# Shaping a minibinder against programmed cell death protein 6

Target, mammalian programmed cell death protein 6: MATYHYRTGTAGSAGPGPGAAASLPDQSFLWNVFQRVDKDRSGVISDSELQQALSNGTWTPFNPVTVRSIISMFDRENKAGVNFSEFTGVWKYITDWQNVFRTYDRDNSGMIDKNELKLALSGFGYRLSDQFHDILIRKFDRQGRGQIAFDDFIQGCIVLQRLTDIFRRYDTDQDGWIQVSYEQYLSMVFSIV

Starting binder, 63 residues: SPPTIEQIEELLRKARAMQRRVKRRIREAKEEGDKRRAYRLYLKLIRVNDAILFLEIQREMMQ

The site is mostly helical. The binder's second helix runs from the target's Ala80 and Arg68, past Arg162 and a hydrophobic patch around Leu163 and Ile192, to Phe132 and Lys139. Its first helix rests near the target's Tyr182 and Leu186.

All structures and outcomes here are computed, and experiments might disagree. Each step edits the parent, the best binder so far. The partners named for a binder residue always belong to the target.

## 1. D50E

The binder's Asp50, in helix 2, forms a salt bridge with Arg162. Could D50E boost binding?

Result: Yes, predicted binding improves, and D50E is carried forward. Glu50 keeps the bridge and packs against Val159 and Arg162, probably thanks to its extra methylene. Nearby, the binder's Arg47 loses its hold on Ile192.

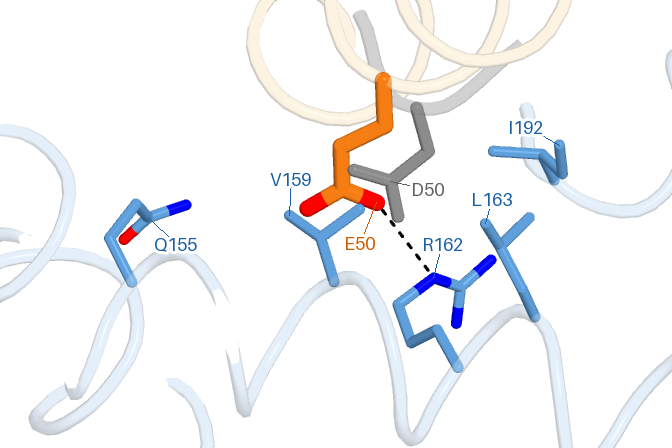
D50E near the target's Val159 and Arg162, with the old side chain gray, the new one orange and target residues blue. Throughout, dashed lines are the polar contacts of just the one model drawn; only those that persist from model to model count as bonds in the text.

## 2. P3G + Y39F + E50D

The binder's Pro3, in the opening loop, touches Tyr182 and Tyr185. In helix 2, Tyr39 touches Asn78 and Ala80, and Glu50 bridges to Arg162. Is this trio affinity-enhancing, affinity-reducing or neutral?

Result: Strongly affinity-reducing, by prediction, with no reliable placement on the target. Glycine may loosen the loop while aspartate undoes step 1, but their effects cannot be separated.

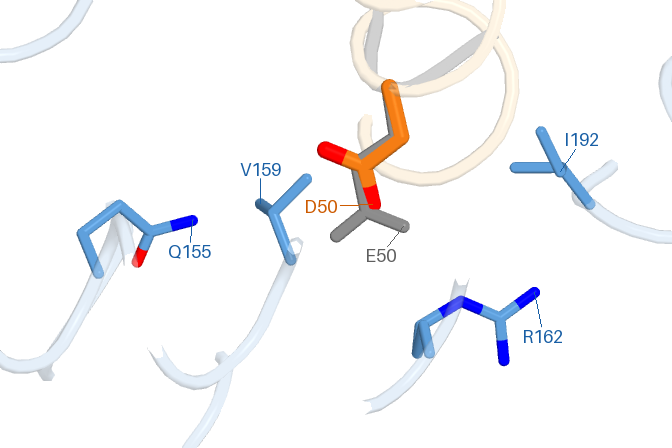
E50D laid onto the parent's pose, beside the target's Val159 and Arg162.

## 3. R47Q

The binder's Arg47 lies against Val193 and the like-charged Arg162. Is R47Q predicted to be the better binder?

Result: No, predicted far worse. Gln47 touches only Ile192, and the binder's Lys44 loses Val193. Arginine's long chain may contribute more through packing than its charge costs.

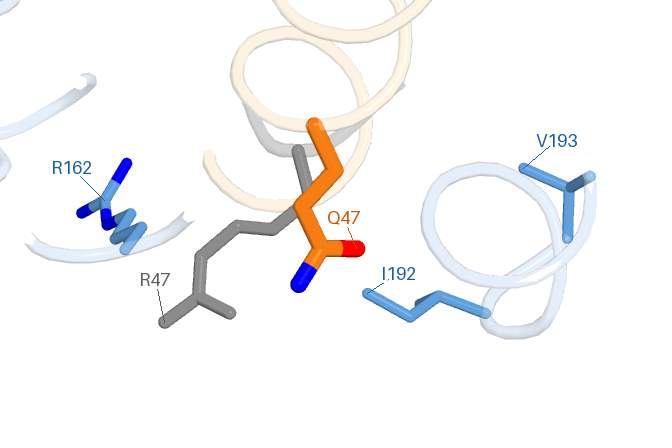
R47Q among the target's Arg162, Ile192 and Val193.

## 4. I46Q

The binder's Ile46, in helix 2, rests on Val65. Does I46Q give the target a stronger partner?

Result: No, a weaker one is expected. Gln46 keeps Val65 and hydrogen-bonds to Ser69, while the binder's Ile8 and Lys44 lose contacts. The contacts offer no clear explanation.

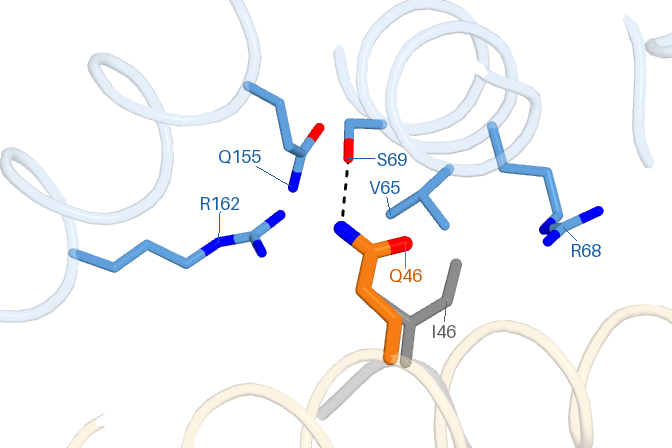
I46Q beside the target's Val65 and Ser69.

## 5. Y39F + V48A + L55S

Along the binder's second helix, Tyr39 meets Asn78 and Ala80, Val48 meets Val193, and Leu55 meets Val189. Could these edits strengthen binding?

Result: No, predicted binding falls sharply. Phe39 settles against Asp47, Arg68, Ile71 and Ala80, but Ala48 and Ser55 only graze the target. Lost hydrophobic packing is a plausible cause.

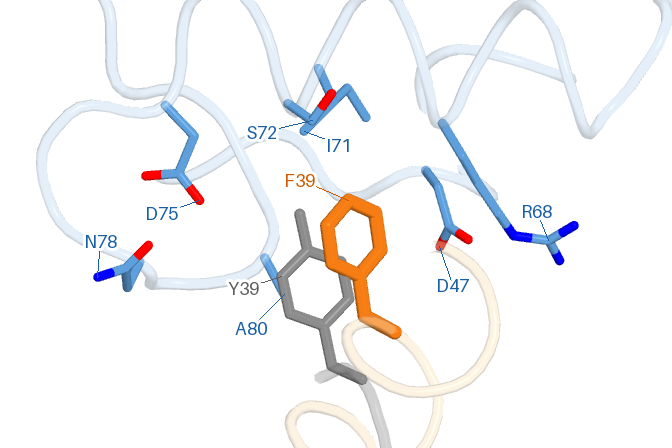
Y39F among the target's Asp47, Arg68, Ile71 and Ala80.

## 6. L11V + R36W + F54D

The binder's Leu11, in helix 1, touches Tyr185, Leu186 and Phe190. Arg36 hydrogen-bonds to the backbone of Glu77 and Asn78, and Phe54 contacts Leu163, Phe167, Tyr185, Val189 and Ile192. How should we classify this set's effect on affinity?

Result: Strongly reducing, in the prediction, and no dependable pose emerges. Burying aspartate's charge in a hydrophobic patch is a likely cost, though the other edits may contribute.

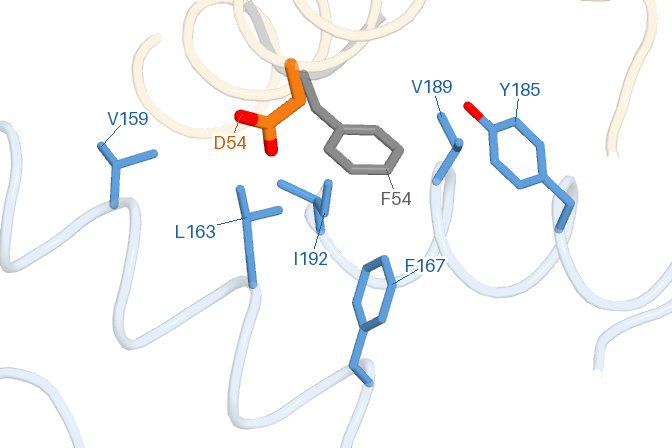
F54D laid onto the parent's pose, among the target's Leu163, Phe167 and Ile192.

## 7. L43A + R47L + E60T

The binder's Leu43 touches Ser72, Arg47 touches Arg162 and Val193, and Glu60 lies on Ile135 while pairing with Arg138. Is this variant predicted to bind better?

Result: No, predicted far worse, with its position unresolved. Threonine cannot form the salt bridge, and replacing Arg47 already hurt in step 3, so several losses may combine.

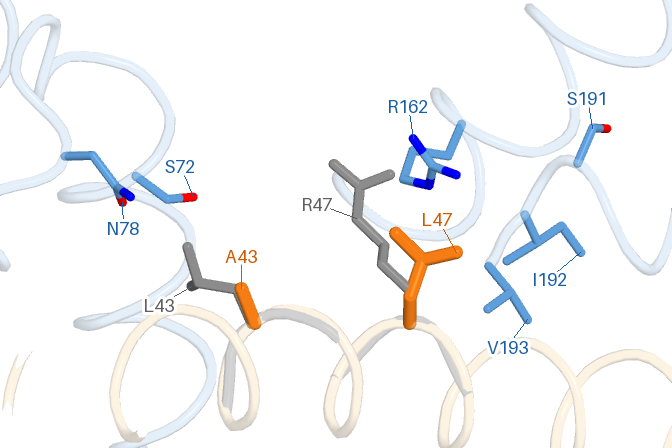
R47L and L43A laid onto the parent's pose, near the target's Ser72, Arg162 and Val193.

## 8. R40P + L43K + E50Q

The binder's Arg40 touches Asn78, Leu43 touches Ser72, and Glu50 pairs with Arg162. Do these edits make a stronger partner?

Result: No, a weaker one is predicted. Lys43 adds a hydrogen bond to Asn78, but Pro40 makes no lasting contact, and Gln50 retains only Val159. The missing salt bridge, or proline straining the helix, could be responsible.

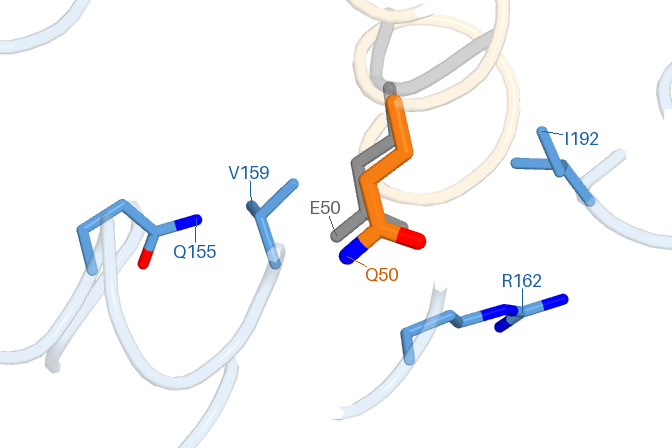
E50Q beside the target's Val159 and Arg162.

## 9. Y39R

The binder's Tyr39 sits against Asn78 and Ala80. Could Y39R boost binding?

Result: No, predicted binding drops steeply, and the binder cannot be placed with confidence. This lone edit suggests that a flexible, charged chain substitutes poorly for a ring here.

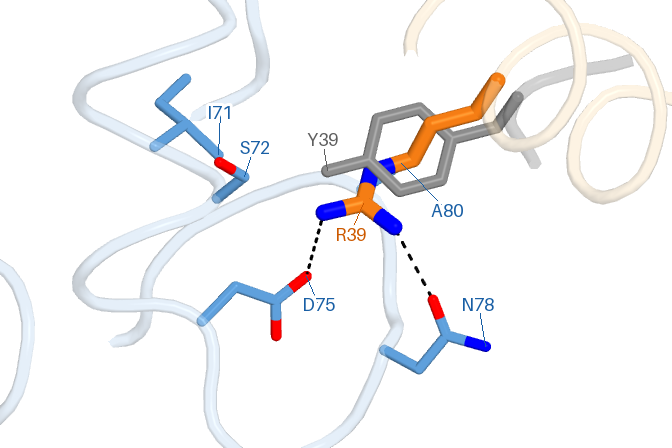
Y39R near the target's Ile71, Asn78 and Ala80.

## 10. R36I + L55A + E56R

The binder's Arg36 bonds to the backbone of Glu77 and Asn78, Leu55 covers Val189, and Glu56 pairs with Lys139. Do these edits enhance affinity, reduce it or leave it level?

Result: They greatly reduce predicted affinity, leaving no trustworthy pose. Arg56 would face the positive Lys139, isoleucine's side chain cannot hydrogen-bond, and alanine covers little surface. Any of these might matter.

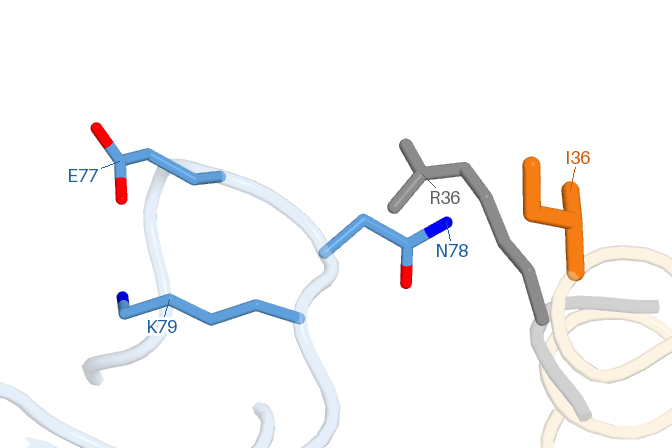
R36I laid onto the parent's pose, beside the target's Glu77, Asn78 and Lys79.

## 11. Y39F + Y42E + L53E

The binder's Tyr39 touches Asn78 and Ala80, Tyr42 packs and hydrogen-bonds with Arg68, and Leu53 lies on Lys139 and Phe140. Is this variant predicted to be the better binder?

Result: No, predicted much worse. Phe39 sits as in step 5, Glu42 touches Arg68 without a salt bridge, and Glu53 has no stable contact. A nearby opposite charge apparently need not compensate for lost packing.

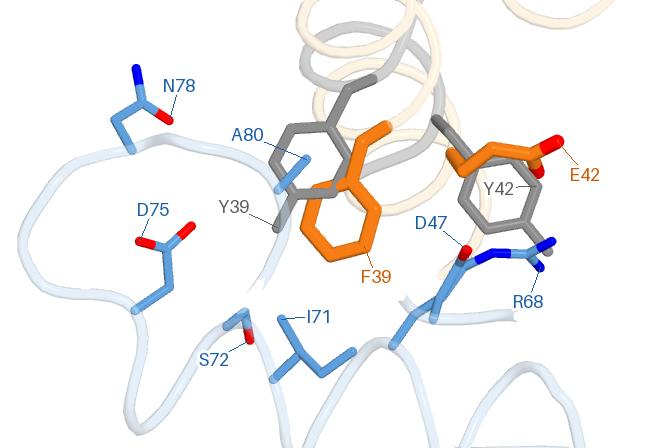
Y39F and Y42E near the target's Asp47, Arg68 and Ile71.

## 12. S1W + I8W + E50L

The binder's Ser1 shares a backbone hydrogen bond with Met1, Ile8 in helix 1 touches Tyr185, and Glu50 bridges to Arg162. Does the target gain a stronger partner?

Result: No, a far weaker one is expected, with no convincing placement. Leucine cannot make the bridge, and the tryptophans may crowd the interface.

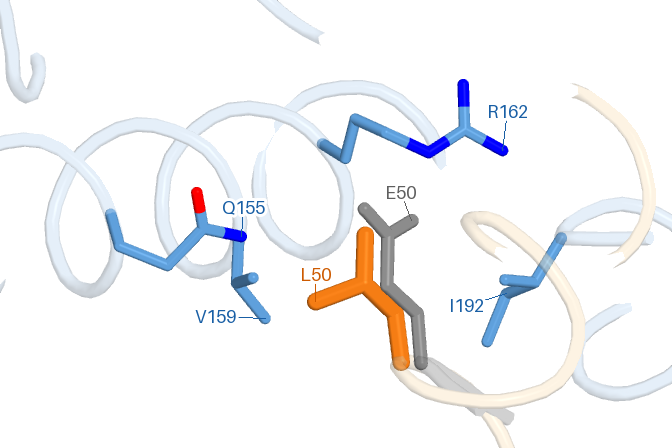
E50L laid onto the parent's pose, near the target's Val159 and Arg162.

## 13. Y42H + F54V + M61F

The binder's Tyr42 hydrogen-bonds to Arg68, Phe54 fills the patch around Leu163, and Met61 lies on Gln131, Phe132 and Ile135. Could these edits boost binding?

Result: Yes, predicted binding improves, and all three enter the parent. His42 packs against Arg68, Val54 keeps Leu163 and Ile192, and Phe61 retains methionine's partners. A rigid ring at 61 or less bulk at 54 may seat the helix better, though neither is tested alone.

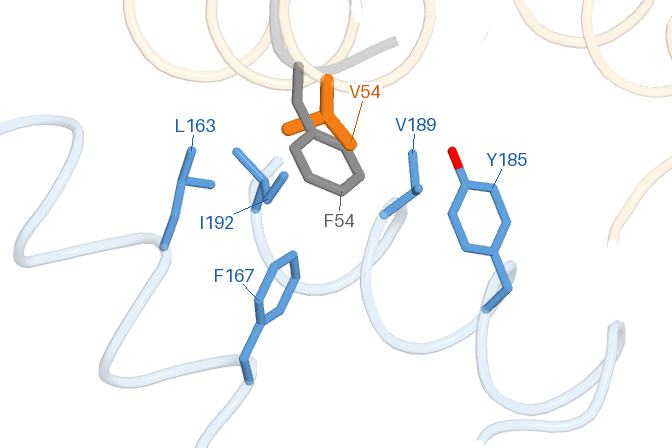
F54V among the target's Leu163, Phe167 and Ile192.

## 14. K35R + Y39F + I46Q

The binder's Lys35 has no consistent partner. Tyr39 now touches Arg68, Ile71 and Ala80 and bonds to Ser72's backbone, while Ile46 rests on Val65. How should we classify these edits?

Result: Affinity-enhancing, by prediction, and all three are kept. Arg35 touches Ser46 and hydrogen-bonds to the backbone of Lys79 and Ala80. Phe39 adds Asp47 but loses the Ser72 bond, and Gln46 bonds to Ser69 and Val65's backbone. The added hydrogen bonds may help, but I46Q alone hurt an earlier parent, so credit stays with the group.

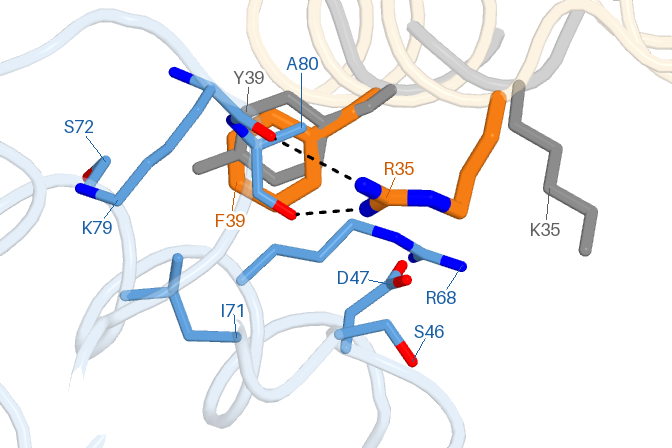
Y39F and K35R near the target's Ser46, Asp47, Lys79 and Ala80.

## 15. E56D

The binder's Glu56 pairs with Lys139. Is E56D predicted to be the better binder?

Result: No, predicted comparable, so the parent keeps glutamate. Asp56 preserves the salt bridge, perhaps because the flexible lysine accommodates either length.

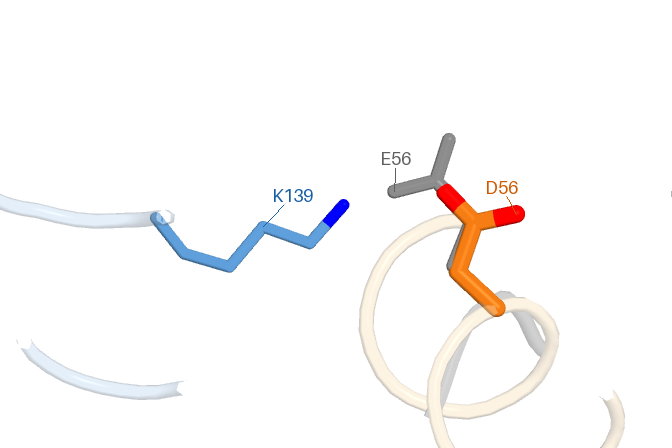
E56D beside the target's Lys139.

## 16. F39E

The binder's Phe39 nestles against Asp47, Arg68, Ile71 and Ala80. Does F39E give the target a stronger partner?

Result: No, a much weaker one is predicted. Glu39 packs only on Ala80 and brings its negative charge near Asp47, while the binder's Arg35 loses contacts. Since arginine also fared badly here, the missing ring probably matters alongside repulsion.

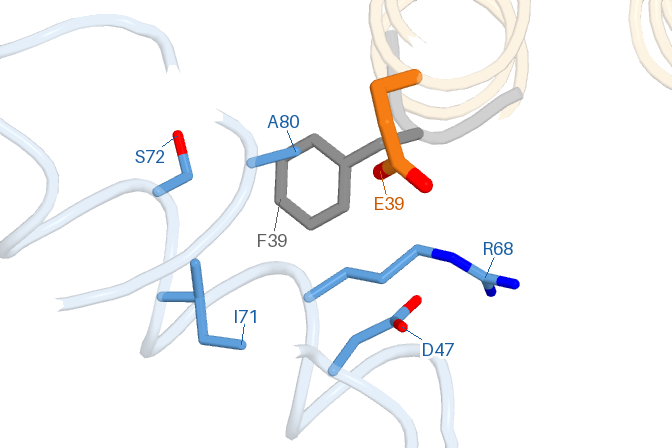
F39E among the target's Asp47, Arg68, Ile71 and Ala80.

## What the target wants

The best design, from step 14, carries K35R + Y39F + Y42H + I46Q + D50E + F54V + M61F and is predicted to bind far better than the start, with a confidently modelled interface.

Its sequence: SPPTIEQIEELLRKARAMQRRVKRRIREAKEEGDRRRAFRLHLKLQRVNEAILVLEIQREFMQ

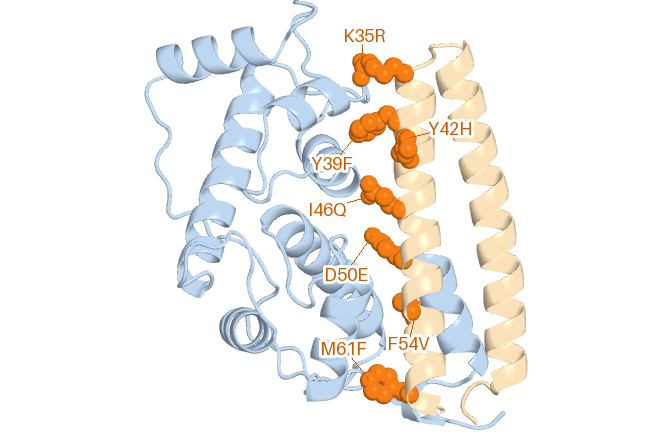
The final complex, with the target pale blue, the binder pale orange and the changed side chains as orange spheres.

Helix 2 carries most of the interface. Single edits show that the predictions favor an aromatic ring at binder position 39, arginine over glutamine at 47, and glutamate over aspartate at 50, facing the target's Arg162. Either acid serves at 56, opposite Lys139.

With less certainty, since the evidence comes from combined edits, they favor hydrophobic side chains at binder positions 48, 53, 54, 55 and 61, with valine sufficient at 54. The best design also uses Arg35, His42 and Gln46 for hydrogen bonds, and Glu60 to pair with the target's Arg138.

The predictions advise against a charge at binder position 39 and, more tentatively, against acids at 53 or 54, shrinking Leu55, or removing the negative charges that face the target's arginines and lysine.